# Side-chain swaps in a nanobody modelled against Acetatifactor YukD

The surface that the binder covered on YukD, from Acetatifactor, ran from a strand through a short loop and along a helix. It offered a patch of aliphatic side chains bordered by polar and charged groups. The binder was a nanobody (VHH) of 126 residues.

Target sequence: MAANKAIITLNLVSMGISHDLEVPLDISANELCAALFQRYMPDRDSDVQQYYLKSERPIALLRGERTLREYGLRDGSVINITR

Starting nanobody sequence: QVQLVESGGGLVQAGGSLRLSCAVSGRTSDTKAVGWFRQAPGKEREFVAGIGSFLDATYVADSAKGRFTISRDNAKNSVYLQMDSLKPEDTALYYCAADVRYIDGGDFDPSVFDYWGQGTQVTVSS

Predicted starting complex, target first:
């Protein structure tokens, strides 16, 4: 019964859009960023502006090789795609 | 454990296309990240393309961007590499590999993959 996924609220801050998303806890923040930006931020040009992920519950900047579990994400956490 | 079987290799003219398949079997209910690697004679094994388990995020090496496309069919437990606009330098033995965990968004080192197929030969003639 070990939880390896969590239901989080994903906020696309620049668009004012929010919805629930199931995320695997054992992926890195880098993988989470890559997948979310690929899926939700079309026309991404890496040279001009950079988006990043900020969590709530707990508050953290999600980047690097740490896993979402290591960051402490869990059911009810919030992930904001922001600039 | 996890077994990977590649197919679809062969001989093709430059500019042509091939579709490689990687059938994934074994005992896991979770979707695994899968990567395609290649090795030409006298060279190190290098990453070609990968597909993650989360949102099917894809990753393609610079040498293959715009020419190769990776996809997954979960109903068939298979991962495909569509190779278009093939060049003689694409000639290599192509392997699929799987990780028991998800692919880190920036880590394409062969040493982090636990399971490997036997390989399928792709030969591109001029």
């Amino acid at each position: 019964m070990a939880a390896n996924k969590a239901i989080i609220t994903l906020n696309l801050v620049s668009m004012g859009i929010s919805h629930d998303l199931e995320v695997p806890l054992d992926i890195s923040a880098n993988e989470l960023c890559a997948a979310l930006f690929q899926r939700y931020m079309p026309d991404r040009d890496s040279d001009v502006q950079q988006y990043y992920l900020k969590s709530e519950r707990p508050i953290a900047l999600l980047r690097g090789e740490r896993t979402l579990r290591e960051y402490g994400l869990r059911d009810g956490s919030v992930i904001n795609i922001t600039r | 454990q996890v077994q990977l079987v590649e197919s679809g290799g062969g001989l093709v003219q430059a500019g042509g296309s091939l579709r490689l398949s990687c059938a994934v079997s074994g005992r896991t209910s979770d979707t695994k990240a899968v990567g395609w690697f290649r090795q030409a004679p006298g060279k190190e094994r290098e990453f070609v393309a990968g597909i993650g388990s989360f949102l099917d995020a894809t990753y393609v090496a610079d040498s293959a961007k715009g020419r190769f496309t990776i996809s997954r069919d979960n109903a068939k437990n298979s991962v495909y590499l569509q190779m278009d606009s093939l060049k003689p330098e694409d000639t290599a033995l192509y392997y699929c590999a799987a990780d028991v965990r998800y692919i880190d968004g920036g880590d394409f080192d062969p040493s982090v993959f636990d399971y490997w197929g036997q390989g399928t030969q792709v030969t591109v003639s001029s």

Residues were numbered sequentially along each chain, without an antibody numbering scheme. All structures and binding effects were predicted by computation, and nothing was measured experimentally.

At the start, the nanobody engaged the target through two of its binding loops, CDR2 and CDR3. In CDR2, Phe54 lay against target Val23, Pro24, Ile27, Leu32, Ala35 and Leu36. Leu55 met target Ala35 and Arg39, Ala57 touched the same Ala35, and Thr58 formed a backbone hydrogen bond with target Gln38. Tyr59 hydrogen-bonded to target Glu31 and rested on Ala34. In CDR3, Tyr102 covered target Pro24 and Ile27, and Asp104 hydrogen-bonded to target Ser28. At each step, a script applied swaps to the best nanobody so far, called the current lead, and the variant was compared with it.

Step 1. Tyr102→Phe + Asp104→Phe underperformed the starting design in silico. The first swap removed the hydroxyl from the CDR3 ring lying on target Pro24 and Ile27. The second replaced the hydrogen-bond partner of target Ser28 with a nonpolar ring. Lost polar bonding may have mattered, but the variant could not be placed reliably, so its contacts were unknown. The starting design remained the current lead.

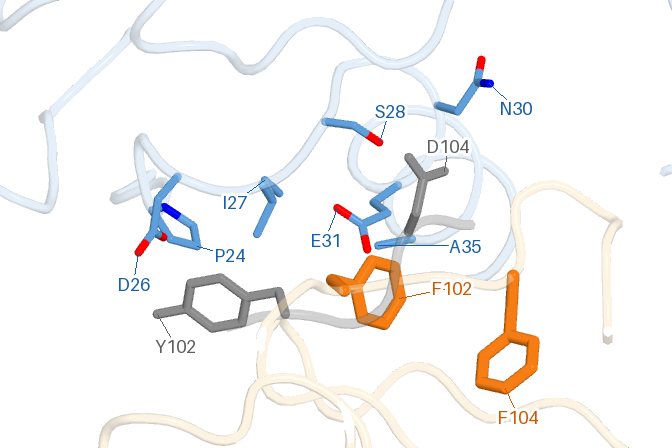
Tyr102→Phe + Asp104→Phe near target Pro24, Ile27 and Ser28, with old side chains in gray, new ones in orange and target residues in blue. Throughout, dashed lines are the polar contacts of just the one model drawn; the description keeps to bonds found in a majority of the models.

Step 2. With Asp30→Glu + Phe54→Lys, the modelled interaction became much weaker. Binder Asp30, in CDR1, had no persistent contact, whereas Phe54 sat at the centre of the target's aliphatic patch. No dependable binding mode emerged, and the pair was discarded. Burying a charge among nonpolar groups is costly, which made the lysine the likelier cause.

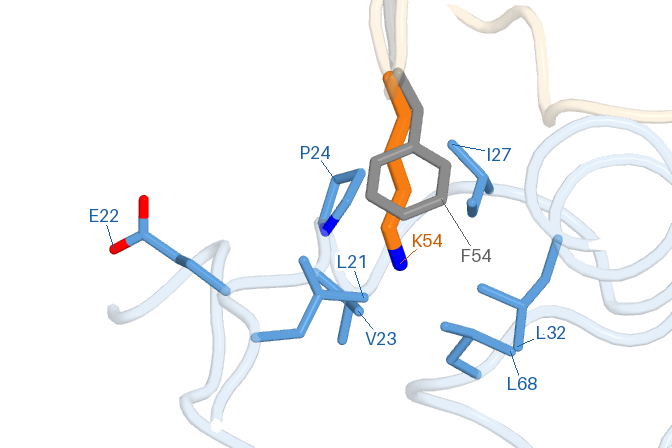
Phe54→Lys, overlaid on the earlier pose, beside target Val23, Pro24, Ile27 and Leu32.

Step 3. Asp56→Gly + Ala57→Pro greatly underperformed in silico and was dropped. In CDR2, Asp56 had only grazed target Gln38, and Ala57 had rested on target Ala35. The variant's position was uncertain. Glycine loosens a backbone, while proline restricts it and removes an amide hydrogen, so together they may have reshaped the loop carrying Phe54.

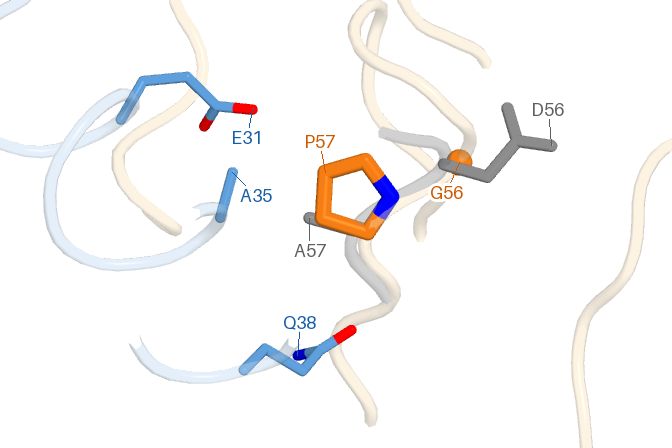
Asp56→Gly + Ala57→Pro, overlaid on the earlier pose, with target Glu31, Ala35 and Gln38.

Step 4. Gly52→Lys + Val112→Tyr outperformed the current lead in silico. Gly52 in CDR2 had made no lasting contact, but the lysine lay along target Glu31 and formed a salt bridge with it. Binder position 112, in CDR3, had no steady contact before or after. Phe54 lost its contact with target Leu36, and Leu55 its contact with target Arg39. The new charge pair plausibly outweighed those losses, although the lysine was not tested alone. Both swaps were carried forward.

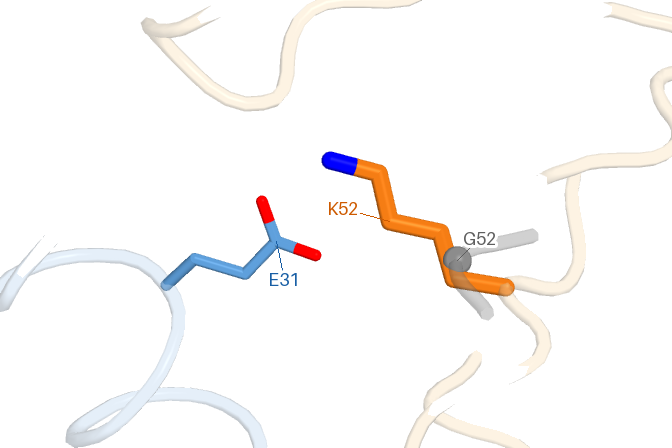
Gly52→Lys beside target Glu31.

Step 5. Leu55→Val + Asp104→Gly weakened the modelled interaction sharply. In the current lead, Leu55 reached Ala35 and Leu36 on the target helix, and Asp104 bonded to target Ser28. Valine has a shorter reach and glycine has no side chain, so both loops may have lost a hold, though no trustworthy structure was available to confirm this. Neither swap was kept.

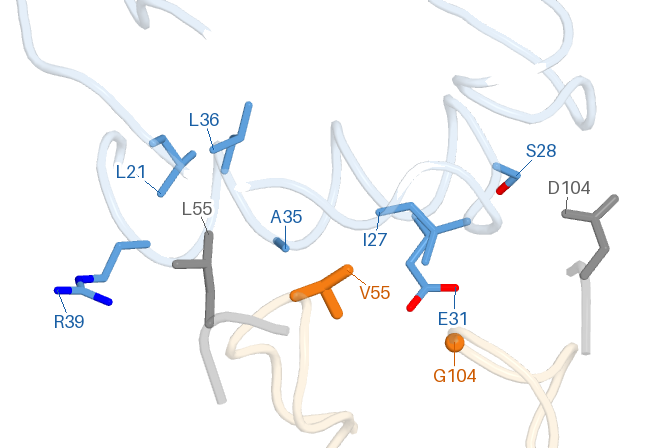
Leu55→Val + Asp104→Gly, overlaid on the earlier pose, near target Ser28, Ala35 and Leu36.

Step 6. The variant Leu55→Phe + Ala57→Gln underperformed by a wide margin in silico and was set aside. Both original CDR2 residues had touched target Ala35, with Leu55 also meeting target Leu36. Enlarging the two at once may have crowded the helix face, but the new contacts could not be assigned with confidence.

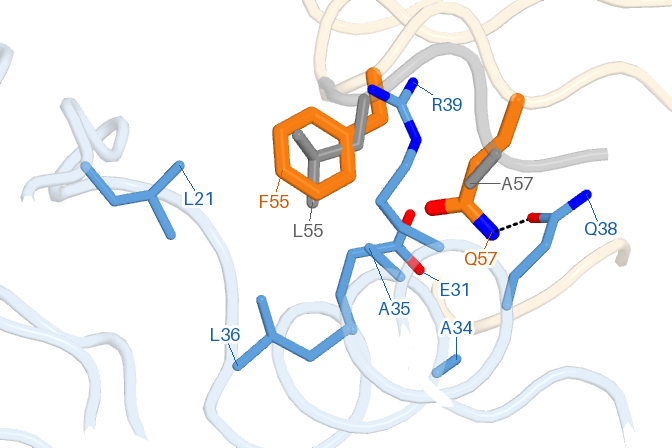
Leu55→Phe + Ala57→Gln with target Ala34, Ala35, Leu36 and Gln38.

Step 7. After Lys52→Asn + Ile103→Gly, the modelled interaction was far weaker. Short, neutral asparagine could not reproduce the salt bridge from Lys52 to target Glu31. Ile103 had no regular target contact, but a glycine there may have made CDR3 more mobile. The variant had no well-defined placement, and the current lead stood.

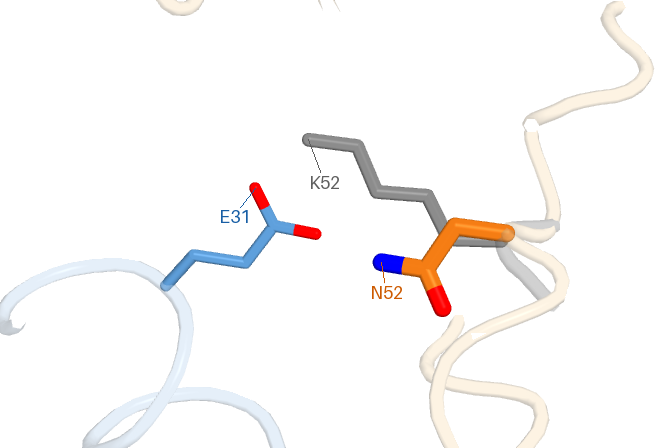
Lys52→Asn, overlaid on the earlier pose, beside target Glu31.

Step 8. Val100→Leu + Asp109→Lys strengthened the modelled interaction. Neither CDR3 position touched the target consistently, before or after, so the contacts did not explain the gain. An effect on loop shape, or on overall charge opposite an acidic surface, was possible. The variant became the current lead.

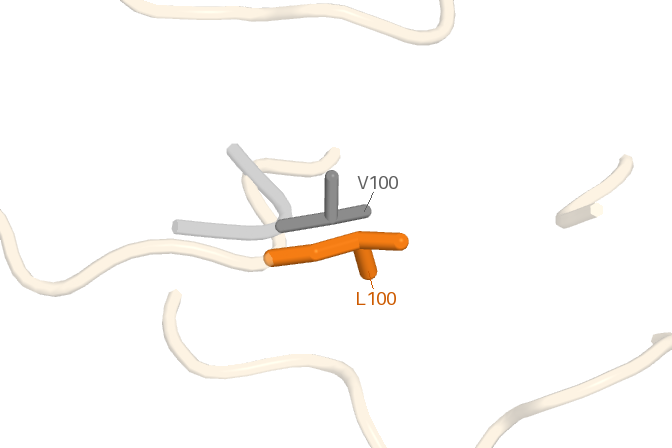
Val100→Leu, with no target residue near enough to be drawn.

Step 9. Phe54→Met + Gly105→Leu underperformed severely in silico and was rejected. Phe54 had covered target Val23, Pro24, Ile27, Leu32 and Ala35, while Gly105 in CDR3 had made a backbone hydrogen bond with target Glu31. No reliable complex was obtained. Flexible methionine may have filled the patch less well than a flat ring, and leucine may have hindered the close approach of the CDR3 backbone.

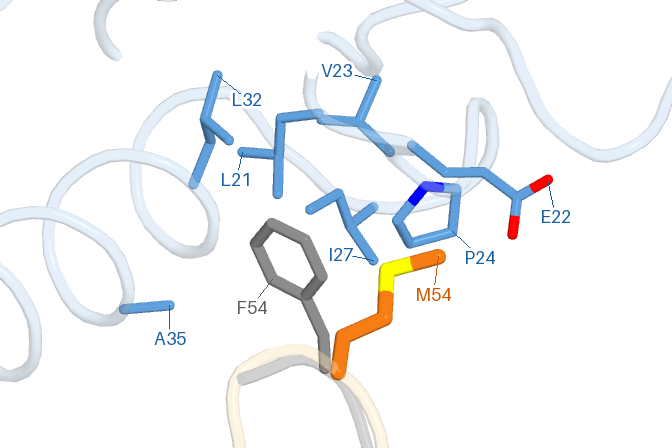
Phe54→Met, overlaid on the earlier pose, among target Val23, Pro24, Ile27, Leu32 and Ala35.

Step 10. Leu55→Ser + Tyr102→His left the modelled interaction much weaker. Leu55 had rested on target Ala35 and Leu36, and Tyr102 on target Asp26 and Ile27. Both replacements were smaller and more polar, which probably reduced nonpolar contact at the helix and the loop. The variant's orientation was unresolved, and it was not retained.

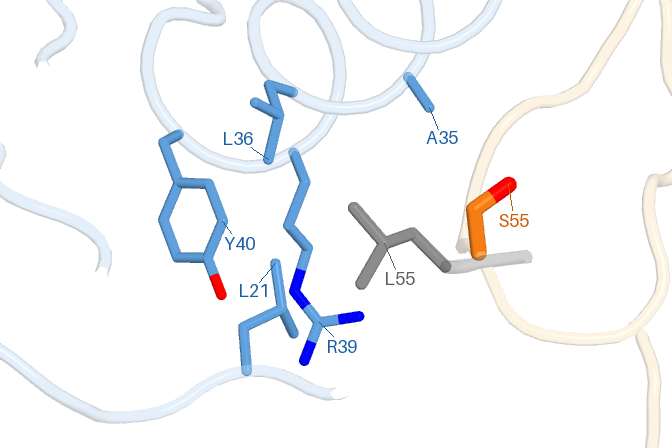
Leu55→Ser, overlaid on the earlier pose, near target Ala35, Leu36 and Arg39.

Step 11. Tyr102→Asp + Asp104→Thr underperformed the current lead in silico. Where the tyrosine had lain against target Asp26 and Ile27, Asp102 brought a negative charge close to that of Asp26. Thr104 still touched target Ser28 but no longer hydrogen-bonded to it, and the backbone bond from Gly105 to target Glu31 disappeared. These costs apparently exceeded any benefit of removing the Asp104 charge from beside Glu31. Both swaps were dropped.

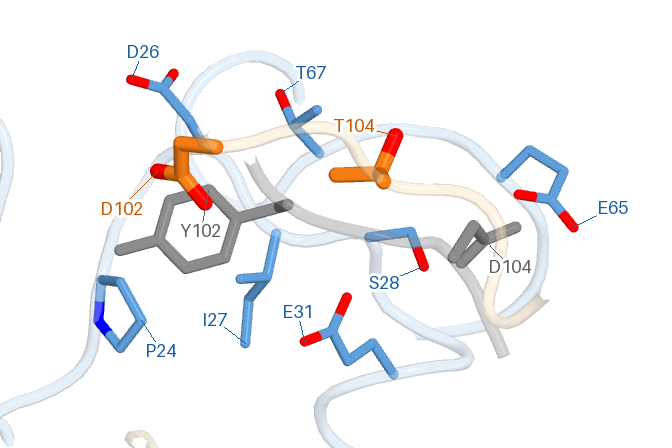
Tyr102→Asp + Asp104→Thr with target Asp26, Ile27, Ser28 and Glu31.

Step 12. With Phe54→Met + Asp104→Ser, the modelled interaction weakened greatly. The swaps took the aromatic ring off the target's aliphatic patch and shortened the partner of target Ser28, and no credible binding mode remained. Methionine at binder position 54 had now featured in two large losses, which pointed to the missing ring, although each time a second interface residue had also changed. The current lead was unchanged.

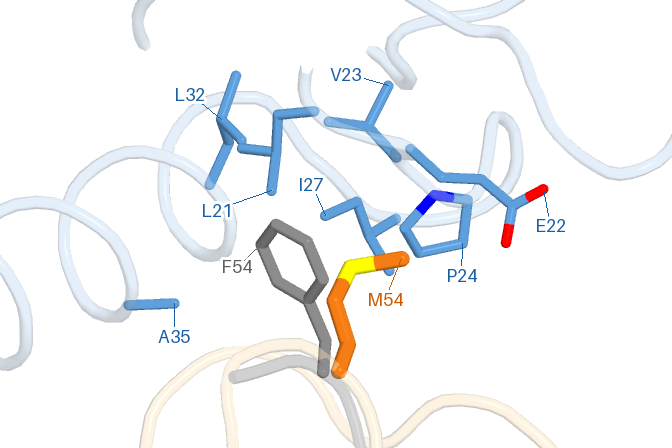
Phe54→Met, overlaid on the earlier pose, with target Leu21, Val23, Pro24, Ile27 and Leu32.

Step 13. Lys52→Arg + Thr58→Ile underperformed in silico and was not adopted. Arg52 preserved the salt bridge to target Glu31, and Ile58 preserved the backbone hydrogen bond to target Gln38. Leu55 regained contact with target Arg39, but Gly105 lost its bond to Glu31. The bulkier arginine may have disturbed the arrangement around that glutamate, though a cost from the isoleucine could not be excluded.

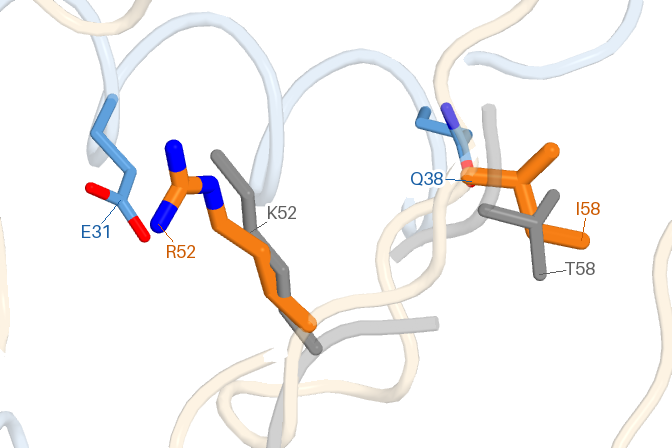
Lys52→Arg + Thr58→Ile beside target Glu31 and Gln38.

Step 14. Thr58→Asn + Tyr102→Leu produced a far weaker modelled interaction. Thr58 had held target Gln38 through a backbone bond, which asparagine could in principle also form. Suspicion therefore fell more on the loss of the Tyr102 ring from target Asp26 and Ile27. The variant's geometry was too uncertain to check this, and the pair was discarded.

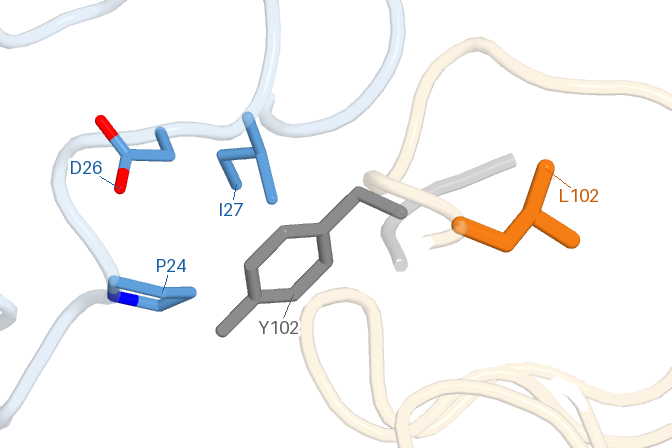
Tyr102→Leu, overlaid on the earlier pose, near target Pro24, Asp26 and Ile27.

Step 15. Ala57→His + Thr58→Tyr outperformed the current lead in silico. Ala57 had touched only target Ala35, whereas the histidine met target Ala34, Ala35 and Gln38 and hydrogen-bonded to Glu31. Tyr58 kept the backbone bond to target Gln38 and added packing against that residue. Broader coverage of the helix by CDR2 was a reasonable explanation, and both swaps were carried forward.

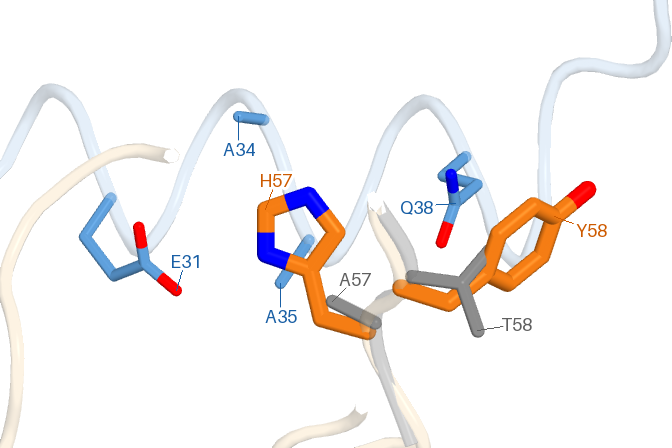
Ala57→His + Thr58→Tyr with target Glu31, Ala34, Ala35 and Gln38.

Step 16. Phe54→Leu + Asp104→Tyr underperformed heavily in silico. Phe54 had spanned target Leu21, Val23, Pro24, Ile27, Leu32 and Ala35, an area that leucine may have been too small to cover. Tyrosine removed the Asp104 charge from near target Glu31 and Glu65, but put a large ring in place of the compact partner of target Ser28. The variant could not be positioned with confidence and was dropped.

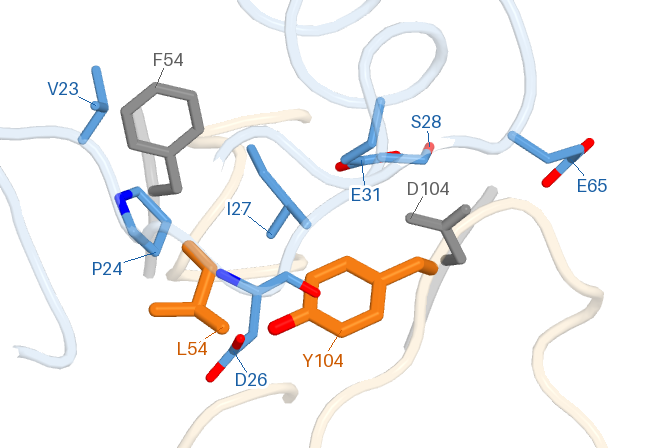
Phe54→Leu + Asp104→Tyr, overlaid on the earlier pose, near target Val23, Ile27, Ser28, Glu31 and Glu65.

Step 17. With His57→Ala + Asp99→Ala, the modelled interaction grew stronger. The restored Ala57 touched only target Ala35, giving up the histidine's hydrogen bond and wider packing. Binder position 99, in CDR3, had no steady contact in either form, while Tyr102 picked up a contact with target Asp26. The contacts did not readily explain the gain, which may have reflected a change in CDR3 shape or charge. The histidine was evidently dispensable in this setting, and the variant became the current lead.

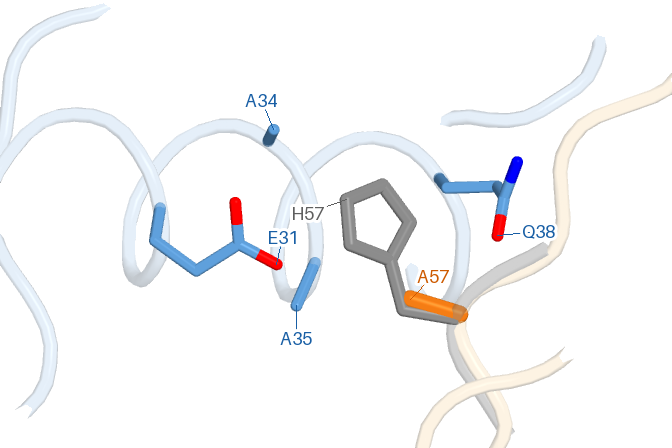
His57→Ala beside target Glu31, Ala34, Ala35 and Gln38.

Step 18. Tyr58→Thr + Pro110→Ala roughly matched the current lead in silico. Threonine retained the backbone bond to target Gln38 but lost the tyrosine's packing, and binder position 110 in CDR3 had no stable contact either way. The ring therefore seemed to add little, unless the second swap offset its loss. The current lead was kept.

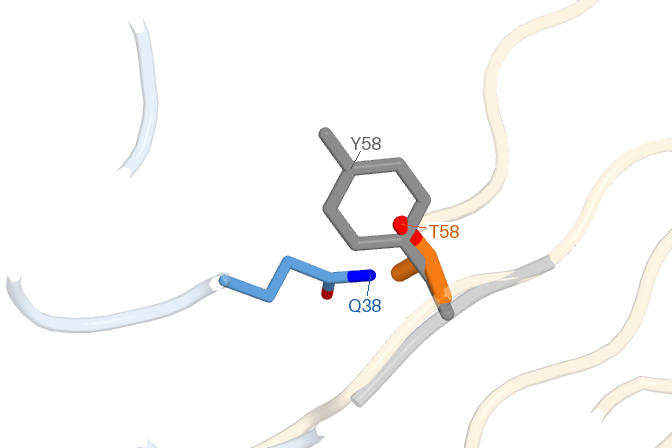
Tyr58→Thr beside target Gln38.

The best design overall came from step 17. It far outperformed the starting nanobody in silico, and its interface was predicted with confidence. Relative to the start, it carried Gly52→Lys + Thr58→Tyr + Asp99→Ala + Val100→Leu + Asp109→Lys + Val112→Tyr.

Final nanobody sequence: QVQLVESGGGLVQAGGSLRLSCAVSGRTSDTKAVGWFRQAPGKEREFVAGIKSFLDAYYVADSAKGRFTISRDNAKNSVYLQMDSLKPEDTALYYCAAALRYIDGGDFKPSYFDYWGQGTQVTVSS

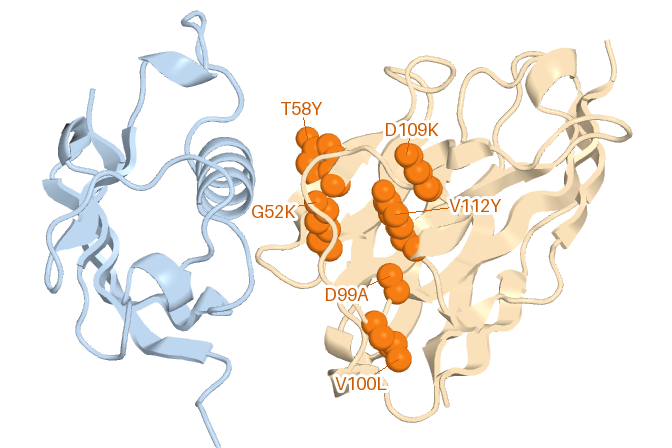
The final complex, with the target in pale blue, the binder in pale orange and side chains that differ from the start as orange spheres.

For this target, the predictions favored a nonpolar centre with polar anchors around it. The centre comprised an aromatic ring at binder position 54 on the target's aliphatic patch, leucine at 55 against target Ala35 and Leu36, and tyrosine at 102 over target Pro24, Asp26 and Ile27. The anchors were binder Lys52 and the Gly105 backbone, both engaging target Glu31, and Asp104 bonding to target Ser28 despite a nearby like charge. Binder position 57 accommodated alanine or histidine, and position 58 held its backbone bond to target Gln38 with threonine or tyrosine. Two gains also included the removal of a CDR3 aspartate that lacked steady target contact.

The predictions disfavored variants that replaced the ring at 54, changed the size or polarity of Leu55, exchanged Lys52 even for arginine, or put proline or glutamine at 57. The same held for those that replaced Tyr102, Asp104 or Gly105, including one that placed an acid beside target Asp26. Because every step paired two swaps, these preferences for individual positions remained inferences.